The target is Stress-response A/B barrel domain-containing protein: MTIVHMVMFKFRPEVSQEHKDTFVRELRKLKNLDCVKGQRLVVGGASLTDPIERSKGFEFALLSLHENLGELEKYQASKEHHWVTSNYMFPFKEDLMRYDFEVSPEDEWMWNFPTVAAKGVNGENGITHCSE

The starting antibody Fv, with its heavy chain (HC) and light chain (LC) each numbered sequentially, is: VH: QVQLQQSGPRLVRPSQTLSLTCAISGDSVSSAISDWSWIRQSPSRGLEWLGRTGDTKLIPNEYAVSVKSRITVNPDTSRNQFTLQLNSVTPEDTALYYCARLNIGEEIPLFDYWGQGTLVTVSS VL: QSALTQPASVSGSPGQSITISCTGTSSDVSILLTITWYQQHPDKAPKVLLYYADKRFSGVSSRFSGSKSGNTASLTISGLQAEDQADYHCSSHLLPPRVVFGGGTKLTVL

Here is the predicted structure of the unmutated complex.
Amino acid sequence: MTIVHMVMFKFRPEVSQEHKDTFVRELRKLKNLDCVKGQRLVVGGASLTDPIERSKGFEFALLSLHENLGELEKYQASKEHHWVTSNYMFPFKEDLMRYDFEVSPEDEWMWNFPTVAAKGVNGENGITHCSE
Amino acid sequence: QVQLQQSGPRLVRPSQTLSLTCAISGDSVSSAISDWSWIRQSPSRGLEWLGRTGDTKLIPNEYAVSVKSRITVNPDTSRNQFTLQLNSVTPEDTALYYCARLNIGEEIPLFDYWGQGTLVTVSS
Amino acid sequence: QSALTQPASVSGSPGQSITISCTGTSSDVSILLTITWYQQHPDKAPKVLLYYADKRFSGVSSRFSGSKSGNTASLTISGLQAEDQADYHCSSHLLPPRVVFGGGTKLTVL
């Protein structure tokens, strides 16, 4: 069953906006890992919540899709994921909220998006295979 | 358990290329939780990080600004090693060269294993 | 020039406490979040003492402690012993992912 992976990020106040922008840019590249279903990985910017205090200081959100729990585990264990999180996030975070859930069988049809490559001329160009 | 074994020449003439090799045992140059760097040490500059390998399209090479025009660091998966090439050396490049592992597993970004060091002299 | 500045040398007597400073020279105050301290005895590679400015690496004596205040991280060695005579280095991780070291501090135990 498809897994929806959600993370919200809160950074320490010392961390510059340039630093955070760089993290988001690098994090978005992870959509190209083949353990991400259909290249569906998005990172949202500043919260639109009103009043903003309801966002509790969380500044960015990630949502990604994975074919199953095993594919989410490959994503999290990948060198590309470790590289981004170790260099840009863990030393600089104040807090993270993480919530992963399984799509019900009756809703699976809503999550069968084609990859970008499936719409292109040349197949899987731009896709990186997740290694163990 | 992890060991880094360095090899390469100890004397290099000015304007030539300094080449060093770091052989890895107990880990893989392509490990998902390891990053591989060269660091040098001299009395005048102390420890100086020089650069690290890239791995995939998403993990680029990175080099210190001071040497980036002259340096290349490459992995060799088939021999489980990585190399340093520093072009156009001068006597200022005389130093003790180390290879080192940066642990990039969650929450501890530090150099936990170092090679034995290779003292390289750049002299006519 | 260097983003991290250390005193060239410090000295102390057995049993005393000493402190070695590591000061950021840039406006990027986040440099102090990733301070790592290394100890290096003569003819040996550096060994990790502390990371994230104040956390002790496995097997490191509680005589070694770290702190930060303002733009300065500090390594404190209490109950100074002869074997603490060594070079001490601070480092930090910058963006894009690069590593910078301080100039190093020679500790002499008198």

All structures and effects on binding described here are computed rather than measured.

The first variant, HC Ser34Ala + LC Ile31Gly + LC Val99Thr, is predicted to bind better than the starting design. Only the heavy-chain position, in CDR-H1, is in steady contact with the target. Its hydrogen bond to target Lys79 comes from the backbone, so it survives the loss of the serine hydroxyl, although a similar bond from HC Ser31 disappears. LC position 31 in CDR-L1 and LC position 99 in CDR-L3 have no lasting target contact before or after. The contacts don't explain the gain, and no single change can take the credit. All three carry forward into the reference, meaning the best design so far, on which the next variant is built.

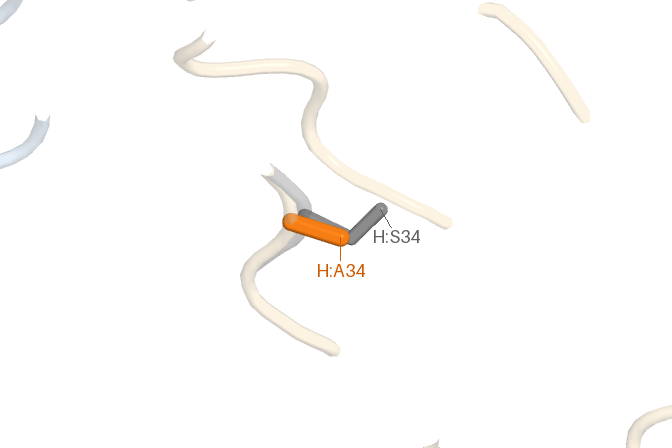
Close-up of HC Ser34Ala, with the old side chain gray and the new one orange; target residues, blue in close-ups, are too distant to appear here. Only one of the repeated predictions is pictured each time, with dashes for its possible hydrogen bonds; only those that persist from model to model count as bonds in the text.

HC Pro109Arg, in CDR-H3, is predicted to boost binding. The proline rests against target Ser86. Arginine keeps that contact and adds a hydrogen bond to target Asn87, as suits a long side chain rich in donors. LC His93 also gains a hydrogen bond to the backbone of target Asn87, while HC Ile104 loses its backbone bond to target Ser86. The likely reading is that engaging the asparagine from both chains outweighs that loss. This variant becomes the reference.

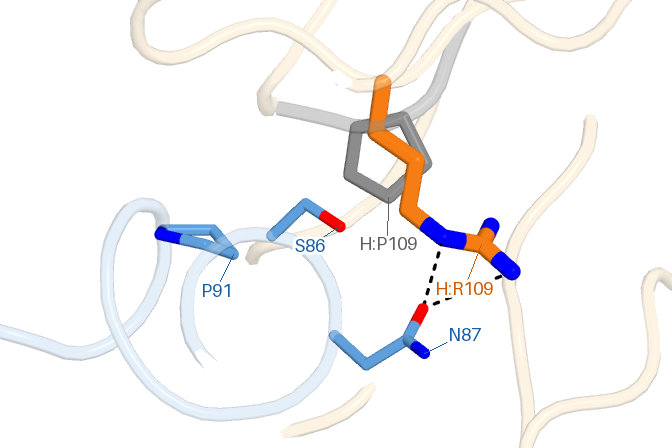
HC Pro109Arg with target Ser86, Asn87 and Pro91.

With HC Leu58Thr, in CDR-H2, predicted binding stays about the same. Leucine lies against target Lys29 and Glu80, whereas the smaller, polar threonine hydrogen-bonds to target Glu80 and touches target Thr128. Meanwhile HC Thr56 loses its own hydrogen bond to that glutamate, and HC Asp55 loses its packing and salt bridge with target Lys79. The new bond seems to replace existing interactions without adding to them, and the reference keeps leucine.

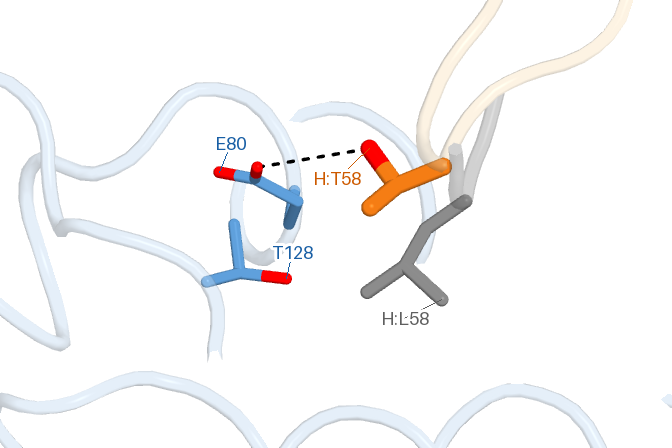
HC Leu58Thr with target Glu80 and Thr128, the old binder superimposed on the new pose.

The combination HC Asp55Tyr + LC Ser30Asn + LC Leu33Pro underperforms in silico. In CDR-H2, tyrosine still sits against target Lys79 but has no charge to maintain the aspartate's salt bridge. In CDR-L1, LC Asn30 makes a hydrogen bond to target Ser16, where serine only grazes target Glu14, Val15 and Phe92. LC Pro33 retains the leucine's contacts with target Pro91 and Phe92 but no longer reaches target Arg12 or Glu14. Elsewhere, HC Arg109 gains packing against target Asn87. The missing salt bridge and the proline's shorter reach are both plausible costs, though this variant can't separate them. None of the changes is kept.

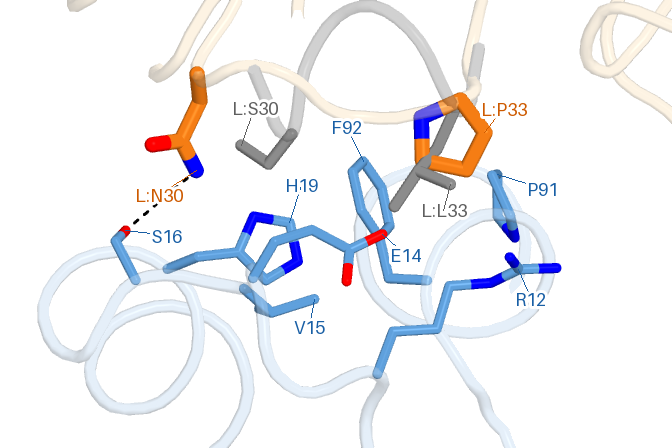
LC Ser30Asn + LC Leu33Pro with target Arg12, Glu14, Val15, Ser16, His19, Pro91 and Phe92.

HC Asp35Glu is expected to reduce affinity. This CDR-H1 aspartate lightly brushes target Lys79 and Trp83, and glutamate, with the same charge but an extra methylene, brushes only the tryptophan. HC Arg109 picks up a hydrogen bond to target Ser86, while LC His93 loses its bond to the backbone of target Asn87. The longer side chain may fit less well and shift its surroundings, but such faint direct contacts leave the cause uncertain. Aspartate stays.

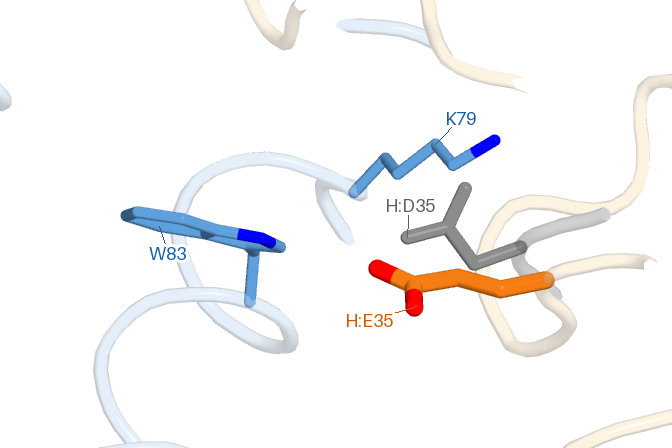
HC Asp35Glu beside target Lys79 and Trp83.

The CDR-H3 variant HC Glu107Phe is predicted to bind more weakly. Both side chains lie against target Phe90, so the aromatic ring finds no new partner. In CDR-H2, HC Leu58 gains contact with target Leu33, and HC Thr56 loses its packing against target Glu80. These shifts offer no clear explanation. Glutamate may simply suit a spot near the positively charged target Lys93, although no salt bridge is seen there. The change is dropped.

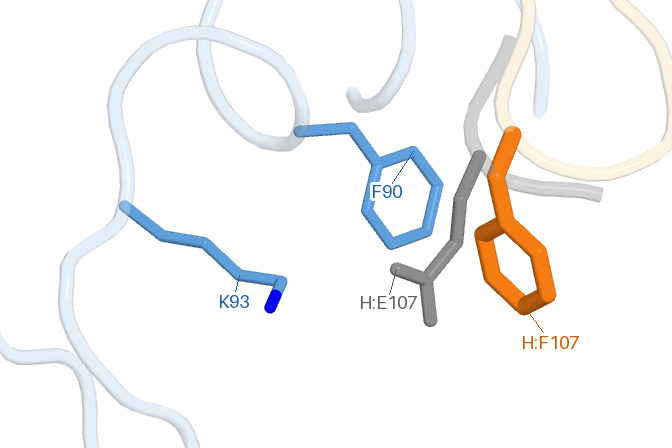
HC Glu107Phe with target Phe90 and Lys93.

HC Ile33Ser + LC His93Asn + LC Pro96Leu comes out about level with the reference in silico. In CDR-H1, serine only skims target His82, against which the larger isoleucine packs. In CDR-L3, LC Asn93 loses the histidine's hydrogen bond to the backbone of target Asn87, and LC Leu96 loses the proline's faint touch on target Tyr88. LC Thr34 also comes away from target Pro91. In return, HC Asp35 settles against target Lys79 and Trp83, and LC Tyr52 hydrogen-bonds to the backbone of target Ser86. Gains and losses may roughly cancel, and the reference is unchanged.

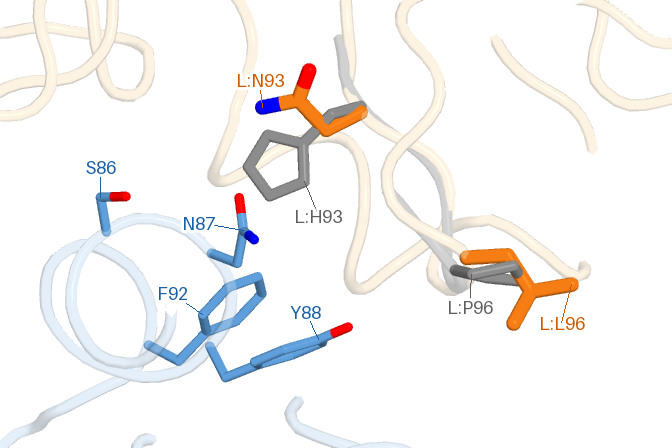
LC His93Asn + LC Pro96Leu with target Ser86, Asn87, Tyr88 and Phe92.

HC Ala34Ser, which restores the starting residue, is predicted to bind more tightly. The backbone hydrogen bond to target Lys79 is present either way, so the differences lie elsewhere: neighbouring HC Asp35 now packs against target Lys79 and Trp83, and LC Ser30 against target Phe92. Serine may help indirectly, by influencing how CDR-H1 sits. The result also suggests that the first variant owes its gain to one or both light-chain changes, though the background now includes HC Arg109. Serine goes into the new reference.

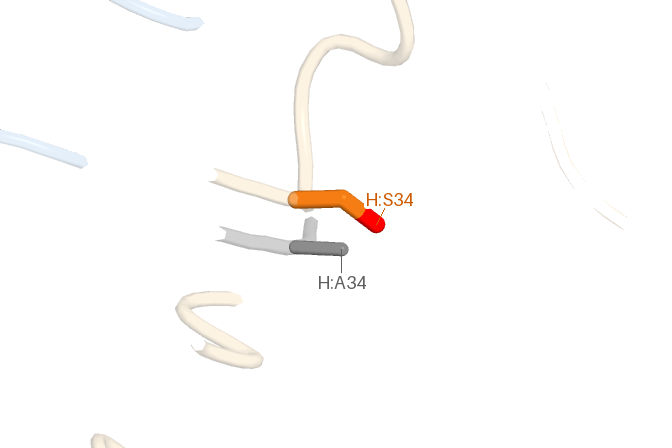
Close-up of HC Ala34Ser, with no target residue near enough to be drawn.

On its own, LC His93Asn makes no appreciable difference to predicted binding. Histidine packs against target Asn87 and hydrogen-bonds to its backbone, while the shorter asparagine has no stable contact with the target. Nothing appears elsewhere to compensate, so the histidine's interactions probably contribute little. A hydrogen bond can be worth little overall when both partners could bond to water instead. The reference retains histidine.

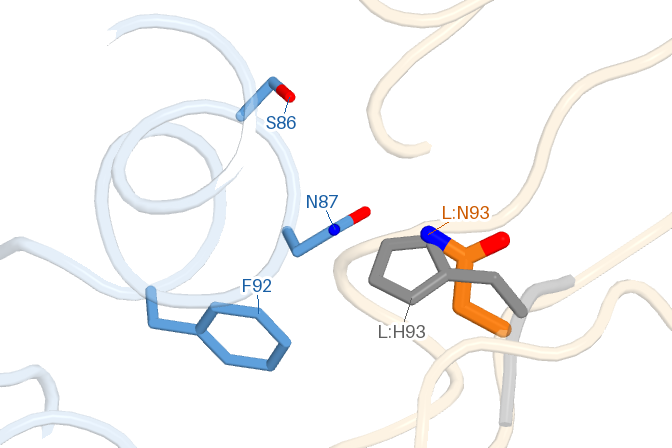
LC His93Asn with target Ser86, Asn87 and Phe92.

LC Thr34Tyr, in CDR-L1, is predicted to diminish binding sharply. Threonine fits against target Pro91 and Phe92, whereas tyrosine lies against target Phe90 and Pro91. The effects extend to the heavy chain, where HC Ser34 loses its backbone hydrogen bond to target Lys79 and HC Asp35 loses both its packing and the salt bridge it makes with that lysine in the reference. New contacts form too: a backbone bond from HC Ser31 to target Lys79, a bond from HC Lys57 to the backbone of target Asn125, and packing of HC Pro60 against target Trp83. Such widespread change suggests that the ring is too bulky here and alters how the whole Fv sits. Threonine stays.

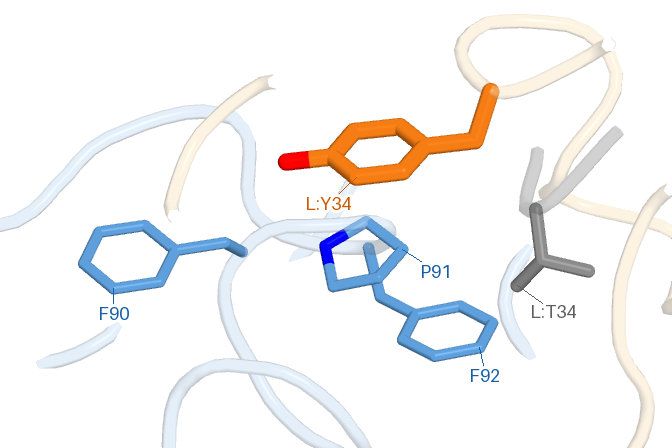
LC Thr34Tyr with target Phe90, Pro91 and Phe92.

Expected affinity is essentially unchanged by LC Asp28Tyr. This CDR-L1 aspartate makes only glancing contact with target Ser16, and tyrosine makes none that persists. A position at the rim apparently has room for a large ring and little need for a charge. The change is not carried forward.

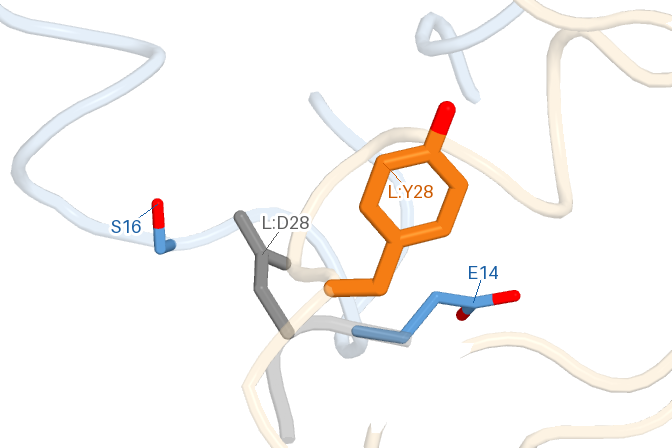
LC Asp28Tyr with target Glu14 and Ser16.

HC Ile59Asp is predicted to bind far worse. In CDR-H2, isoleucine nestles against target Lys79, Glu80 and Trp83, and aspartate keeps only the tryptophan contact. HC Asp35 also loses its packing against target Lys79 and Trp83, as does HC Arg52 against Trp83. The change probably hurts both by removing hydrophobic surface from a central patch and by putting a negative charge near target Glu80. The reference keeps isoleucine.

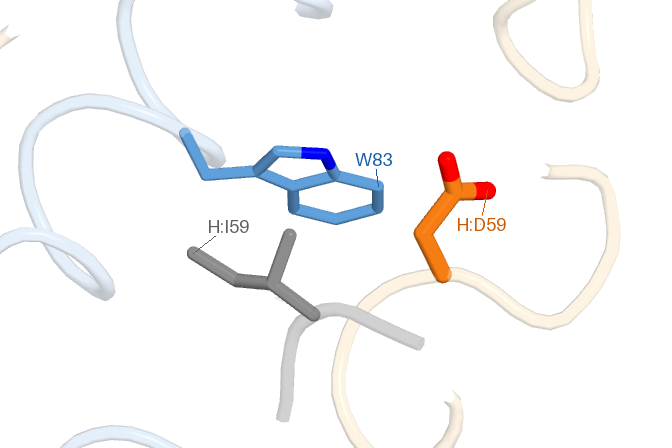
HC Ile59Asp with target Trp83, the old binder superimposed on the new pose.

HC Ala32Ser + LC Val29Ser + LC Phe57Pro is predicted to bind about as well as the reference. In CDR-H1, serine lies against target Lys79 just as alanine does. LC position 29 grazes target Glu14 with either side chain, and LC position 57, in CDR-L2, has no steady contact in either form. LC Ser30 gains contact with target Val15 and LC Tyr52 bonds to the backbone of target Ser86, while LC Thr34 loses its packing against target Pro91. The changed residues keep their roles, which fits the neutral outcome, and none is adopted.

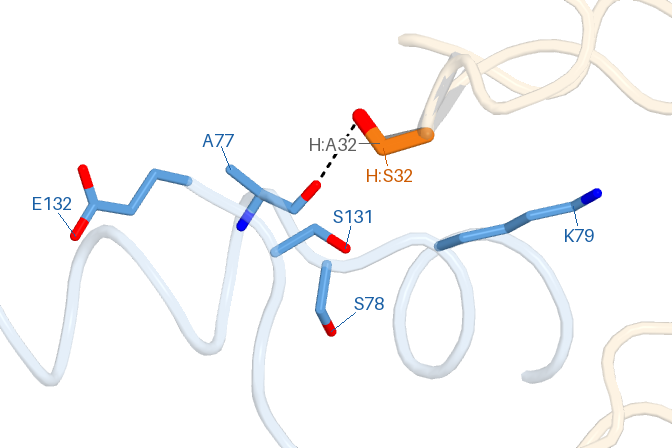
HC Ala32Ser with target Ala77, Ser78, Lys79, Ser131 and Glu132.

HC Ala32Glu + LC Asp28His + LC Val29Met underperforms in silico by a wide margin. HC Glu32 packs against target Lys79 without forming a salt bridge, while HC Asp35 loses its salt bridge to that lysine and its packing against both it and target Trp83. The light-chain changes remove only faint contacts with target Ser16 and Glu14. Since other substitutions at those light-chain positions appear tolerated, the likeliest cause is that glutamate disturbs the arrangement around the lysine, but no variant isolates it. All three changes are discarded.

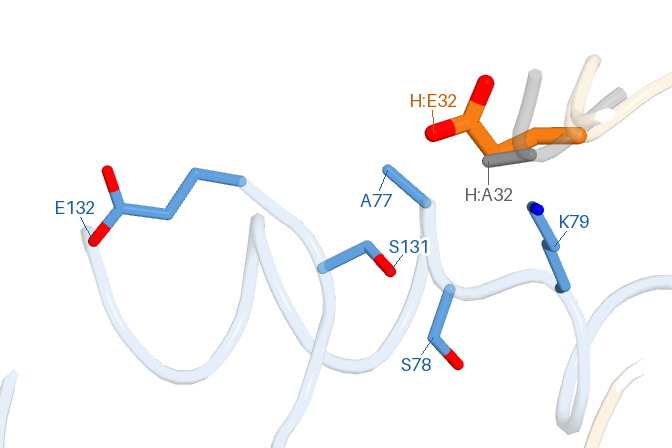
HC Ala32Glu with target Ala77, Ser78, Lys79, Ser131 and Glu132.

The best design overall is the reference obtained with HC Ala34Ser. It differs from the start by HC Pro109Arg + LC Ile31Gly + LC Val99Thr, is predicted to bind far better, and has a confidently modelled interface. Its sequence is: VH: QVQLQQSGPRLVRPSQTLSLTCAISGDSVSSAISDWSWIRQSPSRGLEWLGRTGDTKLIPNEYAVSVKSRITVNPDTSRNQFTLQLNSVTPEDTALYYCARLNIGEEIRLFDYWGQGTLVTVSS VL: QSALTQPASVSGSPGQSITISCTGTSSDVSGLLTITWYQQHPDKAPKVLLYYADKRFSGVSSRFSGSKSGNTASLTISGLQAEDQADYHCSSHLLPPRTVFGGGTKLTVL

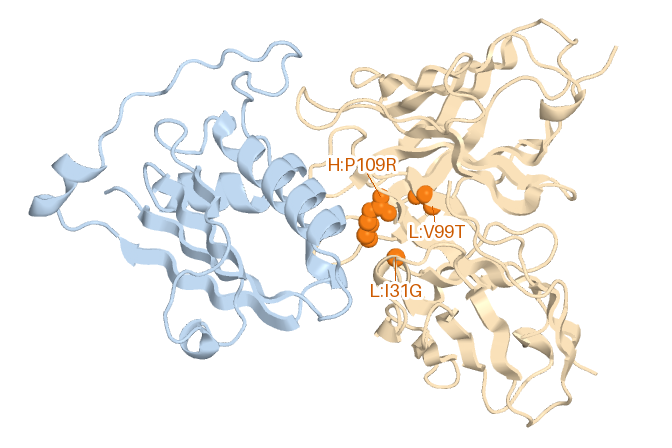
The final complex, with the target pale blue, the binder pale orange and the side chains that differ from the start shown as orange spheres.

For this target, the predictions favor a heavy chain that closely surrounds the helical residues Lys79, Glu80 and Trp83. Hydrophobic HC Ile59 lies against all of them, while HC Asp35 and HC Asp55 pair with the lysine's charge. Serine does better than alanine at HC position 34, and a small residue looks safest at HC position 32. Further along the target, Ser86 and Asn87 are best served by the long hydrogen-bond donor HC Arg109, and HC Glu107 is preferred to phenylalanine beside target Phe90.

On the light chain, the favored arrangement covers target Pro91 and Phe92 with aliphatic LC Leu33 and compact LC Thr34. LC Tyr52, LC Leu95 and LC Pro97 add packing around target Tyr88, Phe90 and Pro91, and framework residue LC Lys68 forms a salt bridge with target Glu14, though no variant tests these. LC positions 28 and 93 tolerate the substitutions tried alone there.

The predictions argue most strongly against an acid at HC position 59 and a bulky ring at LC position 34, and also against lengthening HC Asp35. Every large predicted loss coincides with HC Asp35 losing its packing against target Lys79, so that is the first contact to check in a new variant.